# Mutating a Helical Minibinder Against a DUF6457 Protein

A tryptophan, the only one in its chain, sits on a helix of a DUF6457 domain-containing protein from Actinomycetes. That protein is the target here, and the binder is a 94-residue miniprotein with three helices.

Target sequence: MTPDAPDPNPNRNPNPPAPADLDAWVAEIAAELGLDPADVPVGDILDLTRRVAHGVARPAGPVTAFMVGLAVGRGTATGTASEVADRIGTRANG

Starting binder: SPSEEDFKEIKKIVAQIEALIAELIKIKKKIVKNGGKMDKKIIKKIIKIIIKIDKKLEKLEELSDDDDKQFTIKSTIIFRLILGDYLGKVEKNN

Folding the sequences together gives this model.
């Protein structure tokens, strides 16, 4: 057993079991899957999901997050994931 | 605030969500093994599992405090974006 140094992620929820730090979790998973963590728009996609759930239907939010990822990964979307998310979220709220 | 019974139910629902995520990971492995091909049948299967996860998240929202449910909701949504992006890149590059 090797003790790990704590990861001081200062703006994370202070109630934390590991892996309560969402940003650290996202960084690890993105890197594991060969994505640059800087390209994962955590705040924008969470905002998209909230806006779609309120403006369309609750299950549409999580489905939309998957579909945004797929379109960006395929290269069929115009713009970055953040730009796509903002356009969809604006449409969902009218 | 959650009671002891609520914490037991939260753990149960989280485990159910984790099992559904494991199903998504199995599908991801199949897609990678099959050269990145994603027909409409596979995409529909992914979307059905995403919707099942969302129904479990609805139950979780009734029980947990904001911090616990926010981590589970946020991590699950971001996983869907990352999964979609990864699979789209795999499909594009094969």
């Amino acid at each position: 057993m090797t003790p790990d140094a704590p990861d001081p992620n200062p703006n994370r929820n202070p109630n934390p079991p590991a892996p309560a730090d969402l940003d650290a979790w996202v960084a690890e998973i993105a890197a594991e899957l060969g994505l640059d963590p800087a390209d994962v728009p955590v705040g924008d996609i969470l905002d998209l999901t909230r806006r779609v759930a309120h403006g369309v239907a609750r299950p549409a939010g999580p489905v939309t997050a998957f579909m945004v990822g797929l379109a960006v990964g395929r290269g069929t979307a115009t713009g970055t994931a953040s730009e796509v998310a903002d356009r969809i979220g604006t449409r969902a709220n009218g | 605030s959650p009671s002891e019974e609520d914490f037991k139910e939260i753990k149960k629902i989280v485990a159910q969500i984790e099992a559904l995520i494991a199903e998504l990971i199995k599908i991801k492995k199949k897609i990678v093994k099959n050269g990145g091909k994603m027909d409409k049948k596979i995409i529909k299967k992914i979307i059905k599992i995403i919707i099942k996860i969302d129904k479990k998240l609805e139950k979780l929202e009734e029980l947990s405090d904001d911090d616990d449910k926010q981590f589970t909701i946020k991590s699950t949504i971001i996983f869907r974006l990352i999964l979609g992006d990864y699979l789209g890149k795999v499909e594009k590059n094969n």

All structures and verdicts on binding are predictions from computed interfaces, not measurements. Each candidate is compared with the parent sequence, meaning the best design so far. The starting binder has no reliably predicted position on the target.

## F79V

What happens when Phe79, in the binder's third helix, shrinks to valine?

Result: The predicted effect is negative. An aromatic ring gives way to a small branched side chain, but neither version docks reliably enough for contacts to explain the loss.

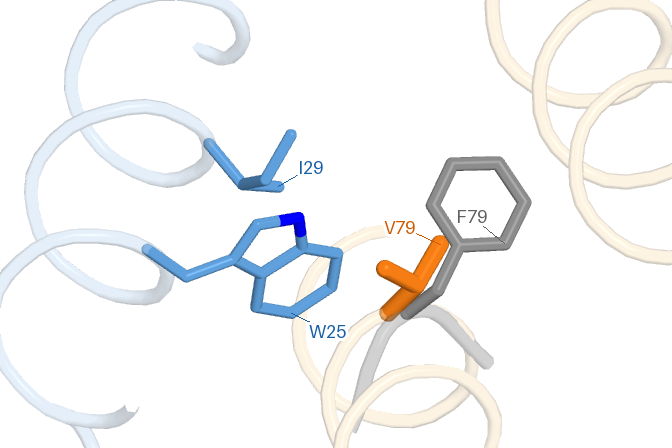
F79V, with the old side chain gray, the new one orange, and target Trp25 and Ile29 blue. Only one of the repeated predictions is pictured each time, with dashes for its possible hydrogen bonds; the text follows the consensus of the predictions, so the two can differ.

## E91K

Does reversing the charge of binder Glu91, late in the third helix, help?

Result: Lysine has a negative predicted effect. With the binder's placement unresolved, neither charge can be assigned a partner.

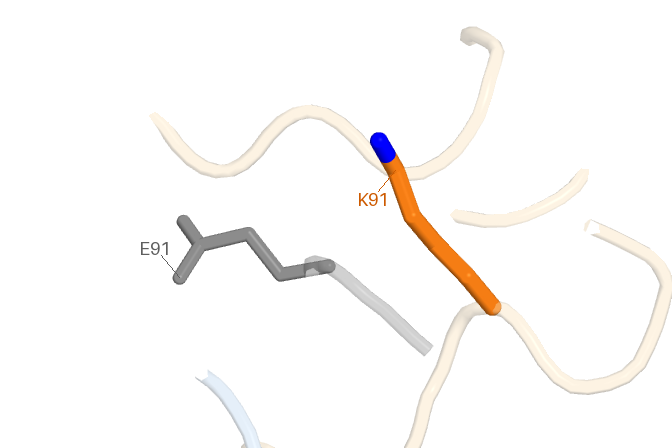
E91K, with the old binder overlaid on the new pose and no target residue near enough to draw.

## K89L

How does leucine compare with lysine at nearby binder position 89?

Result: The prediction is negative. Trading charge for hydrophobic surface leaves the docking uncertain, and the parent sequence stays.

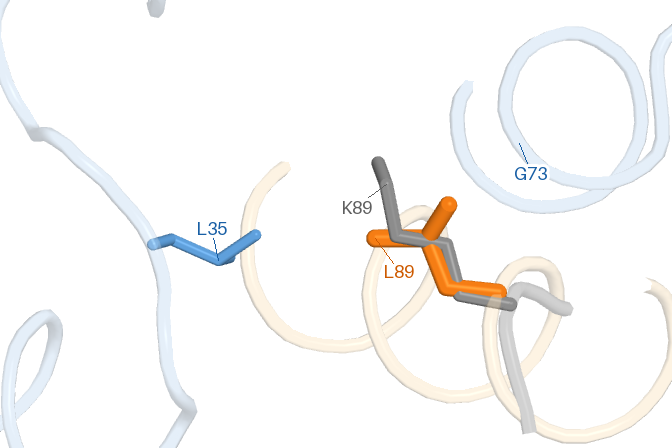
K89L beside target Leu35 and Gly73.

## S75E

What if Ser75, earlier in the same binder helix, becomes glutamate?

Result: The computed effect is negative. Glutamate generally suits helices better than serine, but there are no dependable contacts to show why it fares worse here.

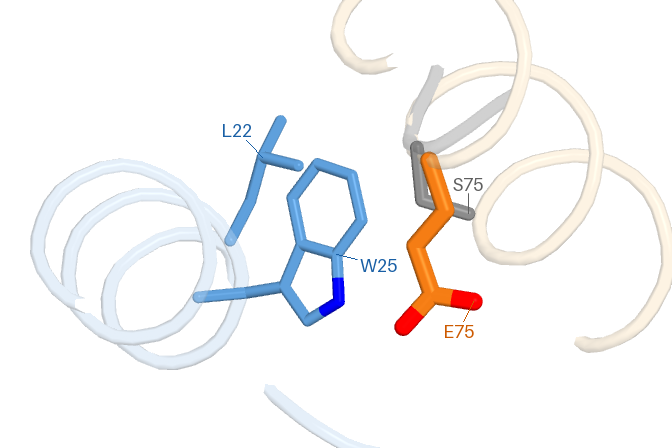
S75E with target Leu22 and Trp25.

## G84R

Is arginine preferable to Gly84 in the binder's third helix?

Result: Its predicted effect is negative. A long, charged side chain appears where there was none, and the complex remains poorly defined.

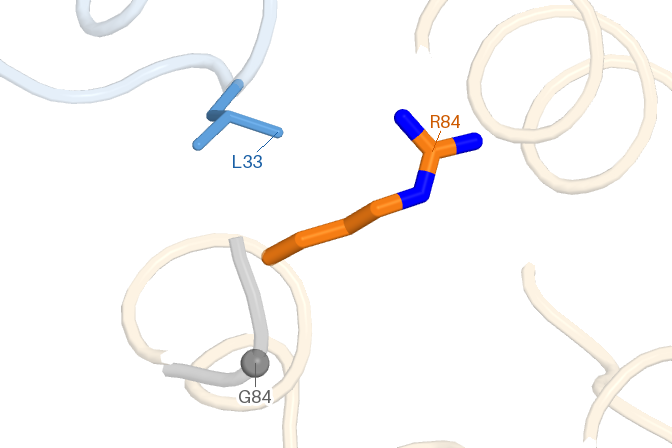
G84R near target Leu33, with the old binder overlaid on the new pose.

## S75N

Would neutral asparagine suit binder position 75?

Result: The modelled effect is negative. Serine outranks both larger polar replacements, for reasons the uncertain structures cannot supply.

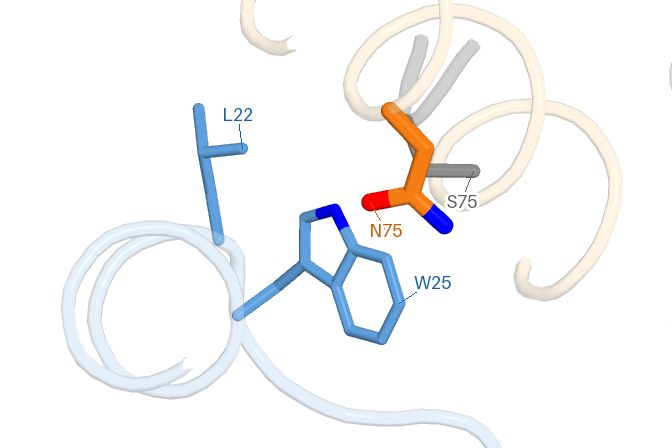
S75N alongside target Leu22 and Trp25.

## L81I

What comes of swapping Leu81, in the binder's third helix, for its isomer isoleucine?

Result: The swap is predicted to be negative. It moves the side chain's branch closer to the backbone without producing a trustworthy binding mode.

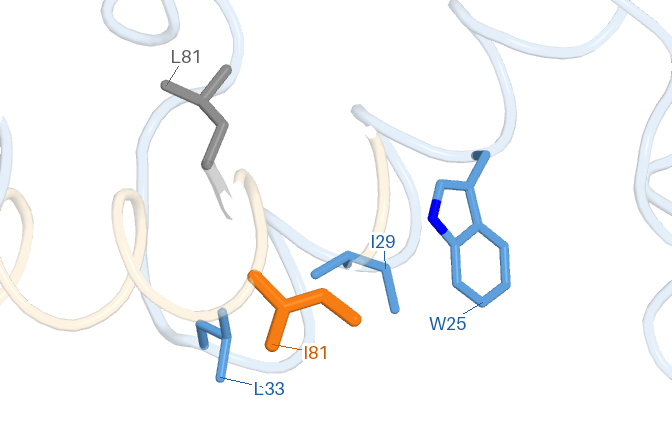
L81I with target Trp25, Ile29 and Leu33, the old binder overlaid on the new pose.

## I50W + G84L

How does the binder respond to tryptophan at position 50, in its second helix, together with leucine at 84?

Result: The pair has a negative predicted effect. Both add hydrophobic bulk, but docking stays unresolved and their contributions cannot be separated.

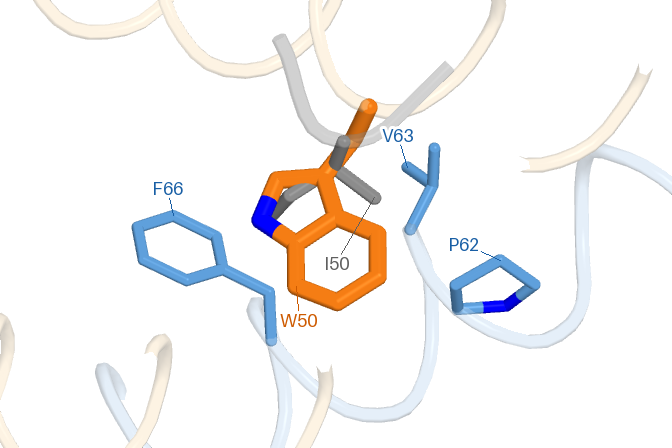
I50W with target Pro62, Val63 and Phe66.

## E91Q

What if binder Glu91 becomes glutamine?

Result: The predicted effect is negative. Glutamine keeps the shape and removes the charge, though no reliable interface shows what that costs.

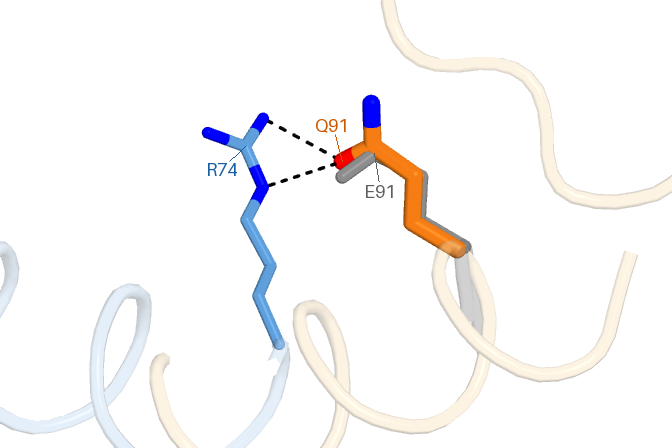
E91Q beside target Arg74.

## I47S

Can serine stand in for Ile47 in the binder's second helix?

Result: This candidate comes out negative in the prediction. A hydrophobic side chain becomes small and polar, with no credible contacts to compare.

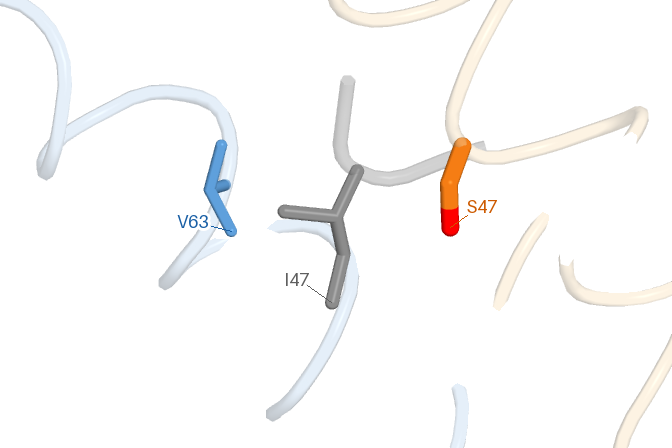
I47S next to target Val63.

## G88E

How does glutamate fare in place of Gly88 in the binder's third helix?

Result: The computed effect is negative, and the uncertain placement offers no explanation. The starting binder is still the parent sequence.

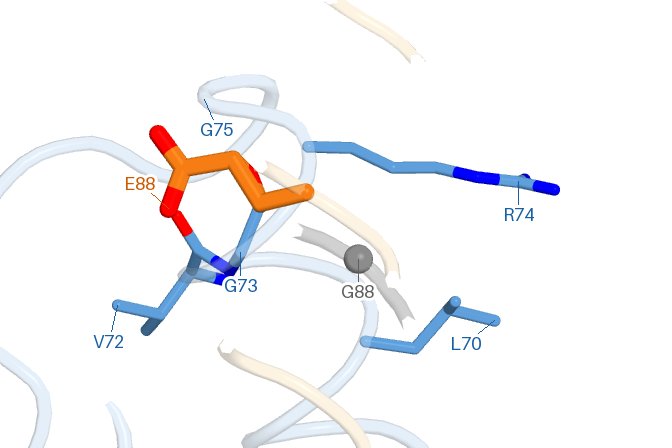
G88E with target Leu70, Val72, Gly73, Arg74 and Gly75.

## L81F

What does phenylalanine do in place of binder Leu81?

Result: The predicted effect is strongly positive, and this candidate becomes the parent sequence. The binder now takes a well-defined position, with Phe81 nestled against target Val40, Pro41, Ile45, Val68, Gly69 and Ala81.

These residues form a nonpolar pocket, in which glycine and alanine take up little room. A broad, flat ring plausibly fills it in a way that neither leucine nor isoleucine can.

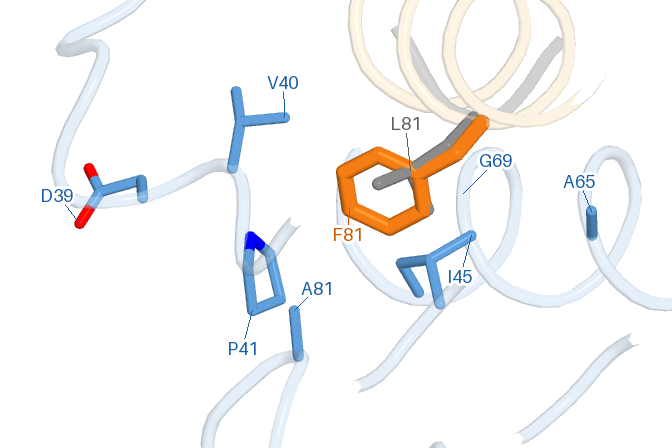
L81F among target Asp39, Val40, Pro41, Ile45, Ala65, Gly69 and Ala81.

## I46Y

Does tyrosine suit position 46 in the binder's second helix?

Result: The modelled effect is strongly negative. Ile46 rests against target Phe66, whereas Tyr46 finds no lasting partner. Binder Met38, Ile47 and Ile50 also lose their contacts with target Leu70, Val63 and Pro62, respectively.

The third helix picks up target Val26 and Ile29, but apparently not enough to compensate. Tyrosine may be too bulky for the place isoleucine occupies.

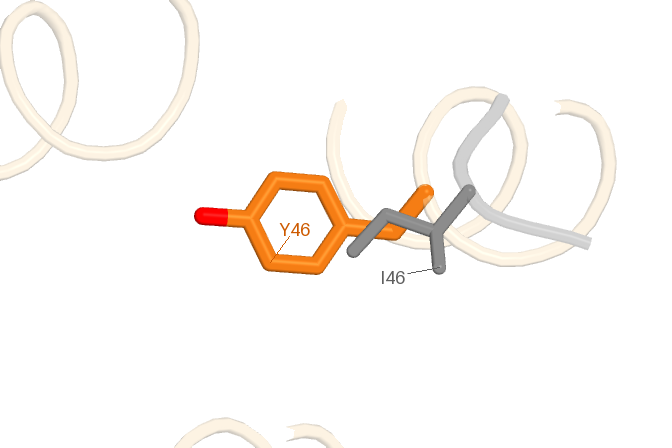
I46Y, with the old binder overlaid on the new pose and no target residue within drawing range.

## V32T + D85L

What follows from threonine at position 32, in the binder's first helix, plus leucine at 85, in its third?

Result: The predicted effect is positive, and both mutations carry forward. Like Asp85, Leu85 touches target Leu35 and Gly69 and forms a backbone hydrogen bond with Gly69, but it also reaches Val72. Position 32 makes no consistent contact before or after.

Elsewhere, contacts form with target Val26, Ile29 and Leu33, while others with Val63, Phe66 and Leu70 disappear. Leucine probably suits its nonpolar surroundings better than aspartate, although no candidate isolates either mutation.

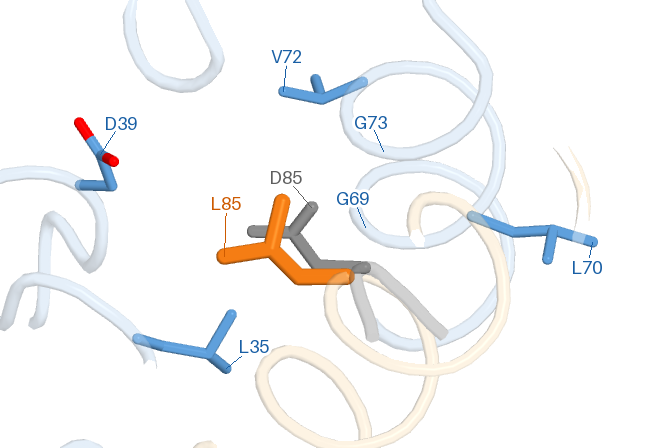
D85L with target Leu35, Asp39, Gly69, Leu70, Val72 and Gly73.

## K89E

What does a charge reversal do at binder Lys89?

Result: Its predicted effect is negative. Glu89 keeps lysine's packing against target Leu35 and Gly73, along with the backbone hydrogen bond to Gly73, but brings a like charge near target Asp39. Repulsion is a likely cause, though contacts also shift along the binder's first helix.

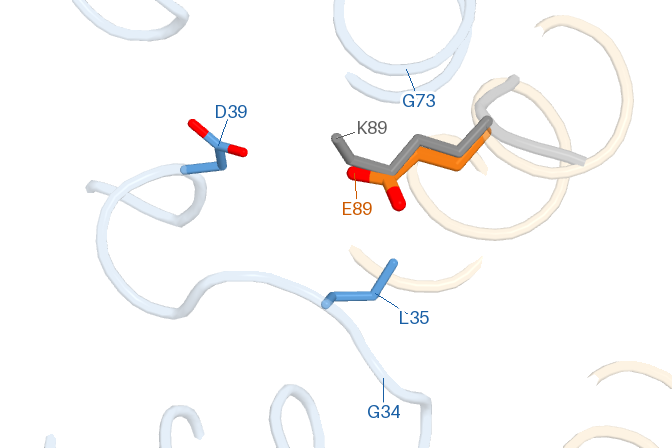
K89E near target Gly34, Leu35, Asp39 and Gly73.

## D68I

How does isoleucine compare with Asp68, early in the binder's third helix?

Result: The prediction is strongly negative. Neither residue engages the target steadily, so direct contacts do not explain the drop. Other contacts rearrange, with binder Phe71 leaving target Trp25 and binder Ile82 leaving target Ile29. The mutation may act indirectly, by altering how the helix sits.

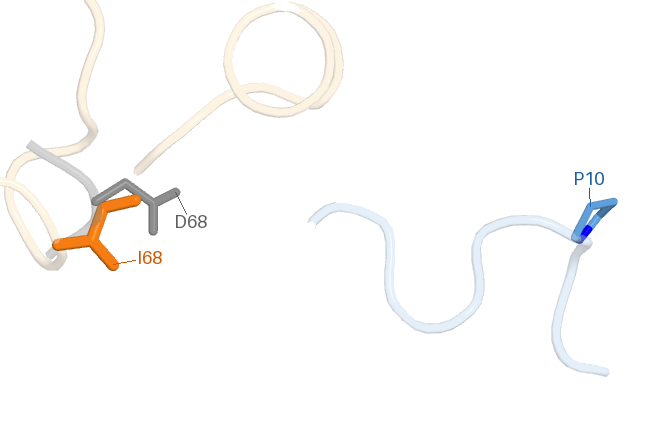
D68I with target Pro10.

## E91K on the current parent sequence

How does lysine at binder position 91 fare in this background?

Result: The computed effect is negative. Glu91 forms a salt bridge with target Arg74, whereas Lys91 lies against that arginine with a like charge. Exchanging attraction for repulsion probably accounts for the loss, though binder Phe71 also parts from target Trp25.

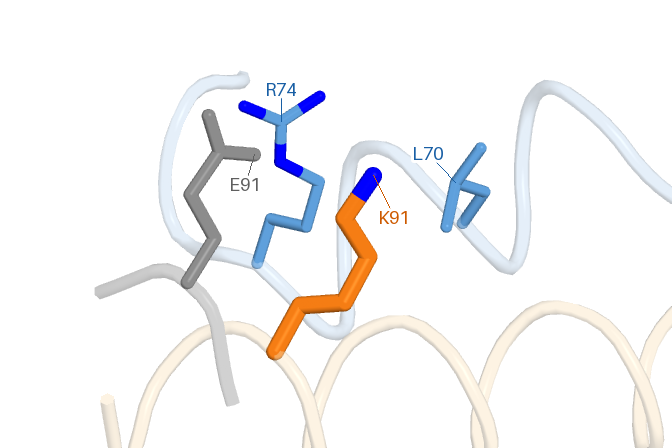
E91K beside target Leu70 and Arg74.

## F71I + F81P

What if two phenylalanines in the binder's third helix become isoleucine and proline?

Result: Together they have a strongly negative predicted effect, and the binder shifts on the target. Ile71 loses the contacts Phe71 makes with target Leu22 and Trp25. Pro81 reaches only Ile45 and Ala65 in the target pocket.

Proline also lacks the backbone NH that holds a helix together. Lost packing and helix distortion could both contribute, and neither mutation can be blamed alone.

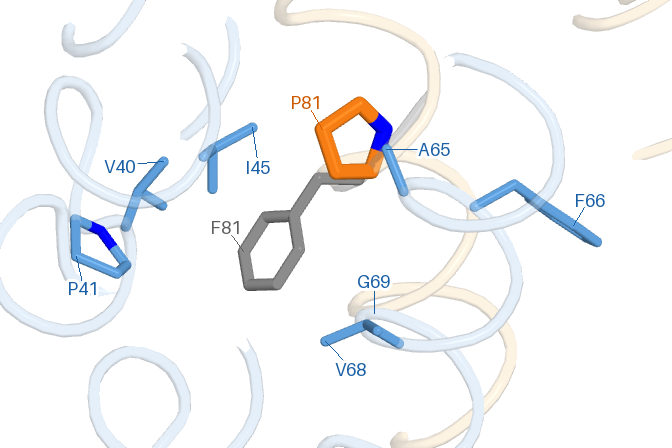
F81P among target Val40, Pro41, Ile45, Ala65, Phe66, Val68 and Gly69.

## R80I

Is isoleucine preferable to Arg80 in the binder's third helix?

Result: The predicted effect is positive, and the mutation is kept. Both side chains lie against target Pro62 and Phe66, so the benefit may come from covering that nonpolar patch without a charge.

Binder Met38, Ile46 and Ile47 also regain target Leu70, Phe66 and Val63, respectively, while some contacts with target Val26, Ile29 and Leu33 lapse.

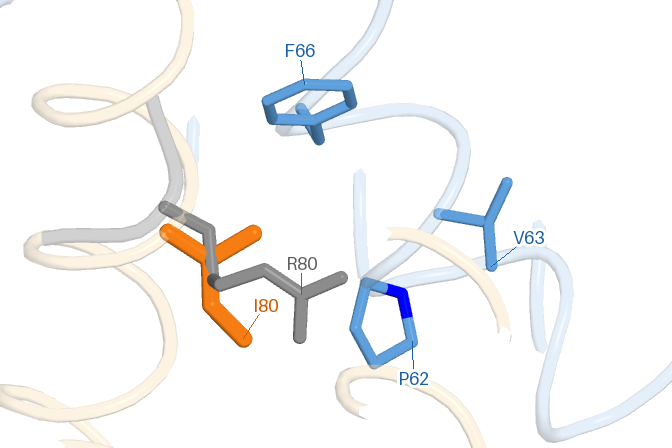
R80I with target Pro62, Val63 and Phe66.

## V32T + R80I + L81F + D85L

The best design carries these four mutations. It ranks far above the start and has a confidently predicted interface.

Final binder: SPSEEDFKEIKKIVAQIEALIAELIKIKKKITKNGGKMDKKIIKKIIKIIIKIDKKLEKLEELSDDDDKQFTIKSTIIFIFILGLYLGKVEKNN

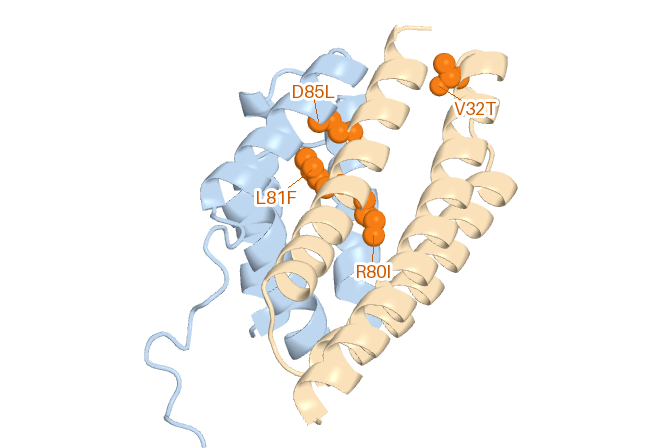
The final complex, with the target pale blue, the binder pale orange, and side chains that differ from the start as orange spheres.

## What this target wants from a binder

The predictions favor a hydrophobic face on the binder's third helix, anchored by Phe81 in the pocket around target Val40, Ile45 and Val68. Nonpolar Ile80 and Leu85 flank it, although Leu85 is tested only alongside Thr32. Binder Phe71 and Ile78 meet target Trp25, while Ile46, Ile47 and Ile50 from the second helix cover target Pro62, Val63 and Phe66.

Around that core, the modelled interface pairs opposite charges: binder Lys89 with target Asp39, and binder Glu91 with target Arg74. Binder Asp54 and Glu61 also form salt bridges with target Arg58, though no candidate tests them.

The predictions disfavor smaller aliphatic residues at binder position 81, tyrosine at 46, and charge reversals at 89 or 91. They also favor aspartate over isoleucine at 68, even though that position makes no steady contact with the target.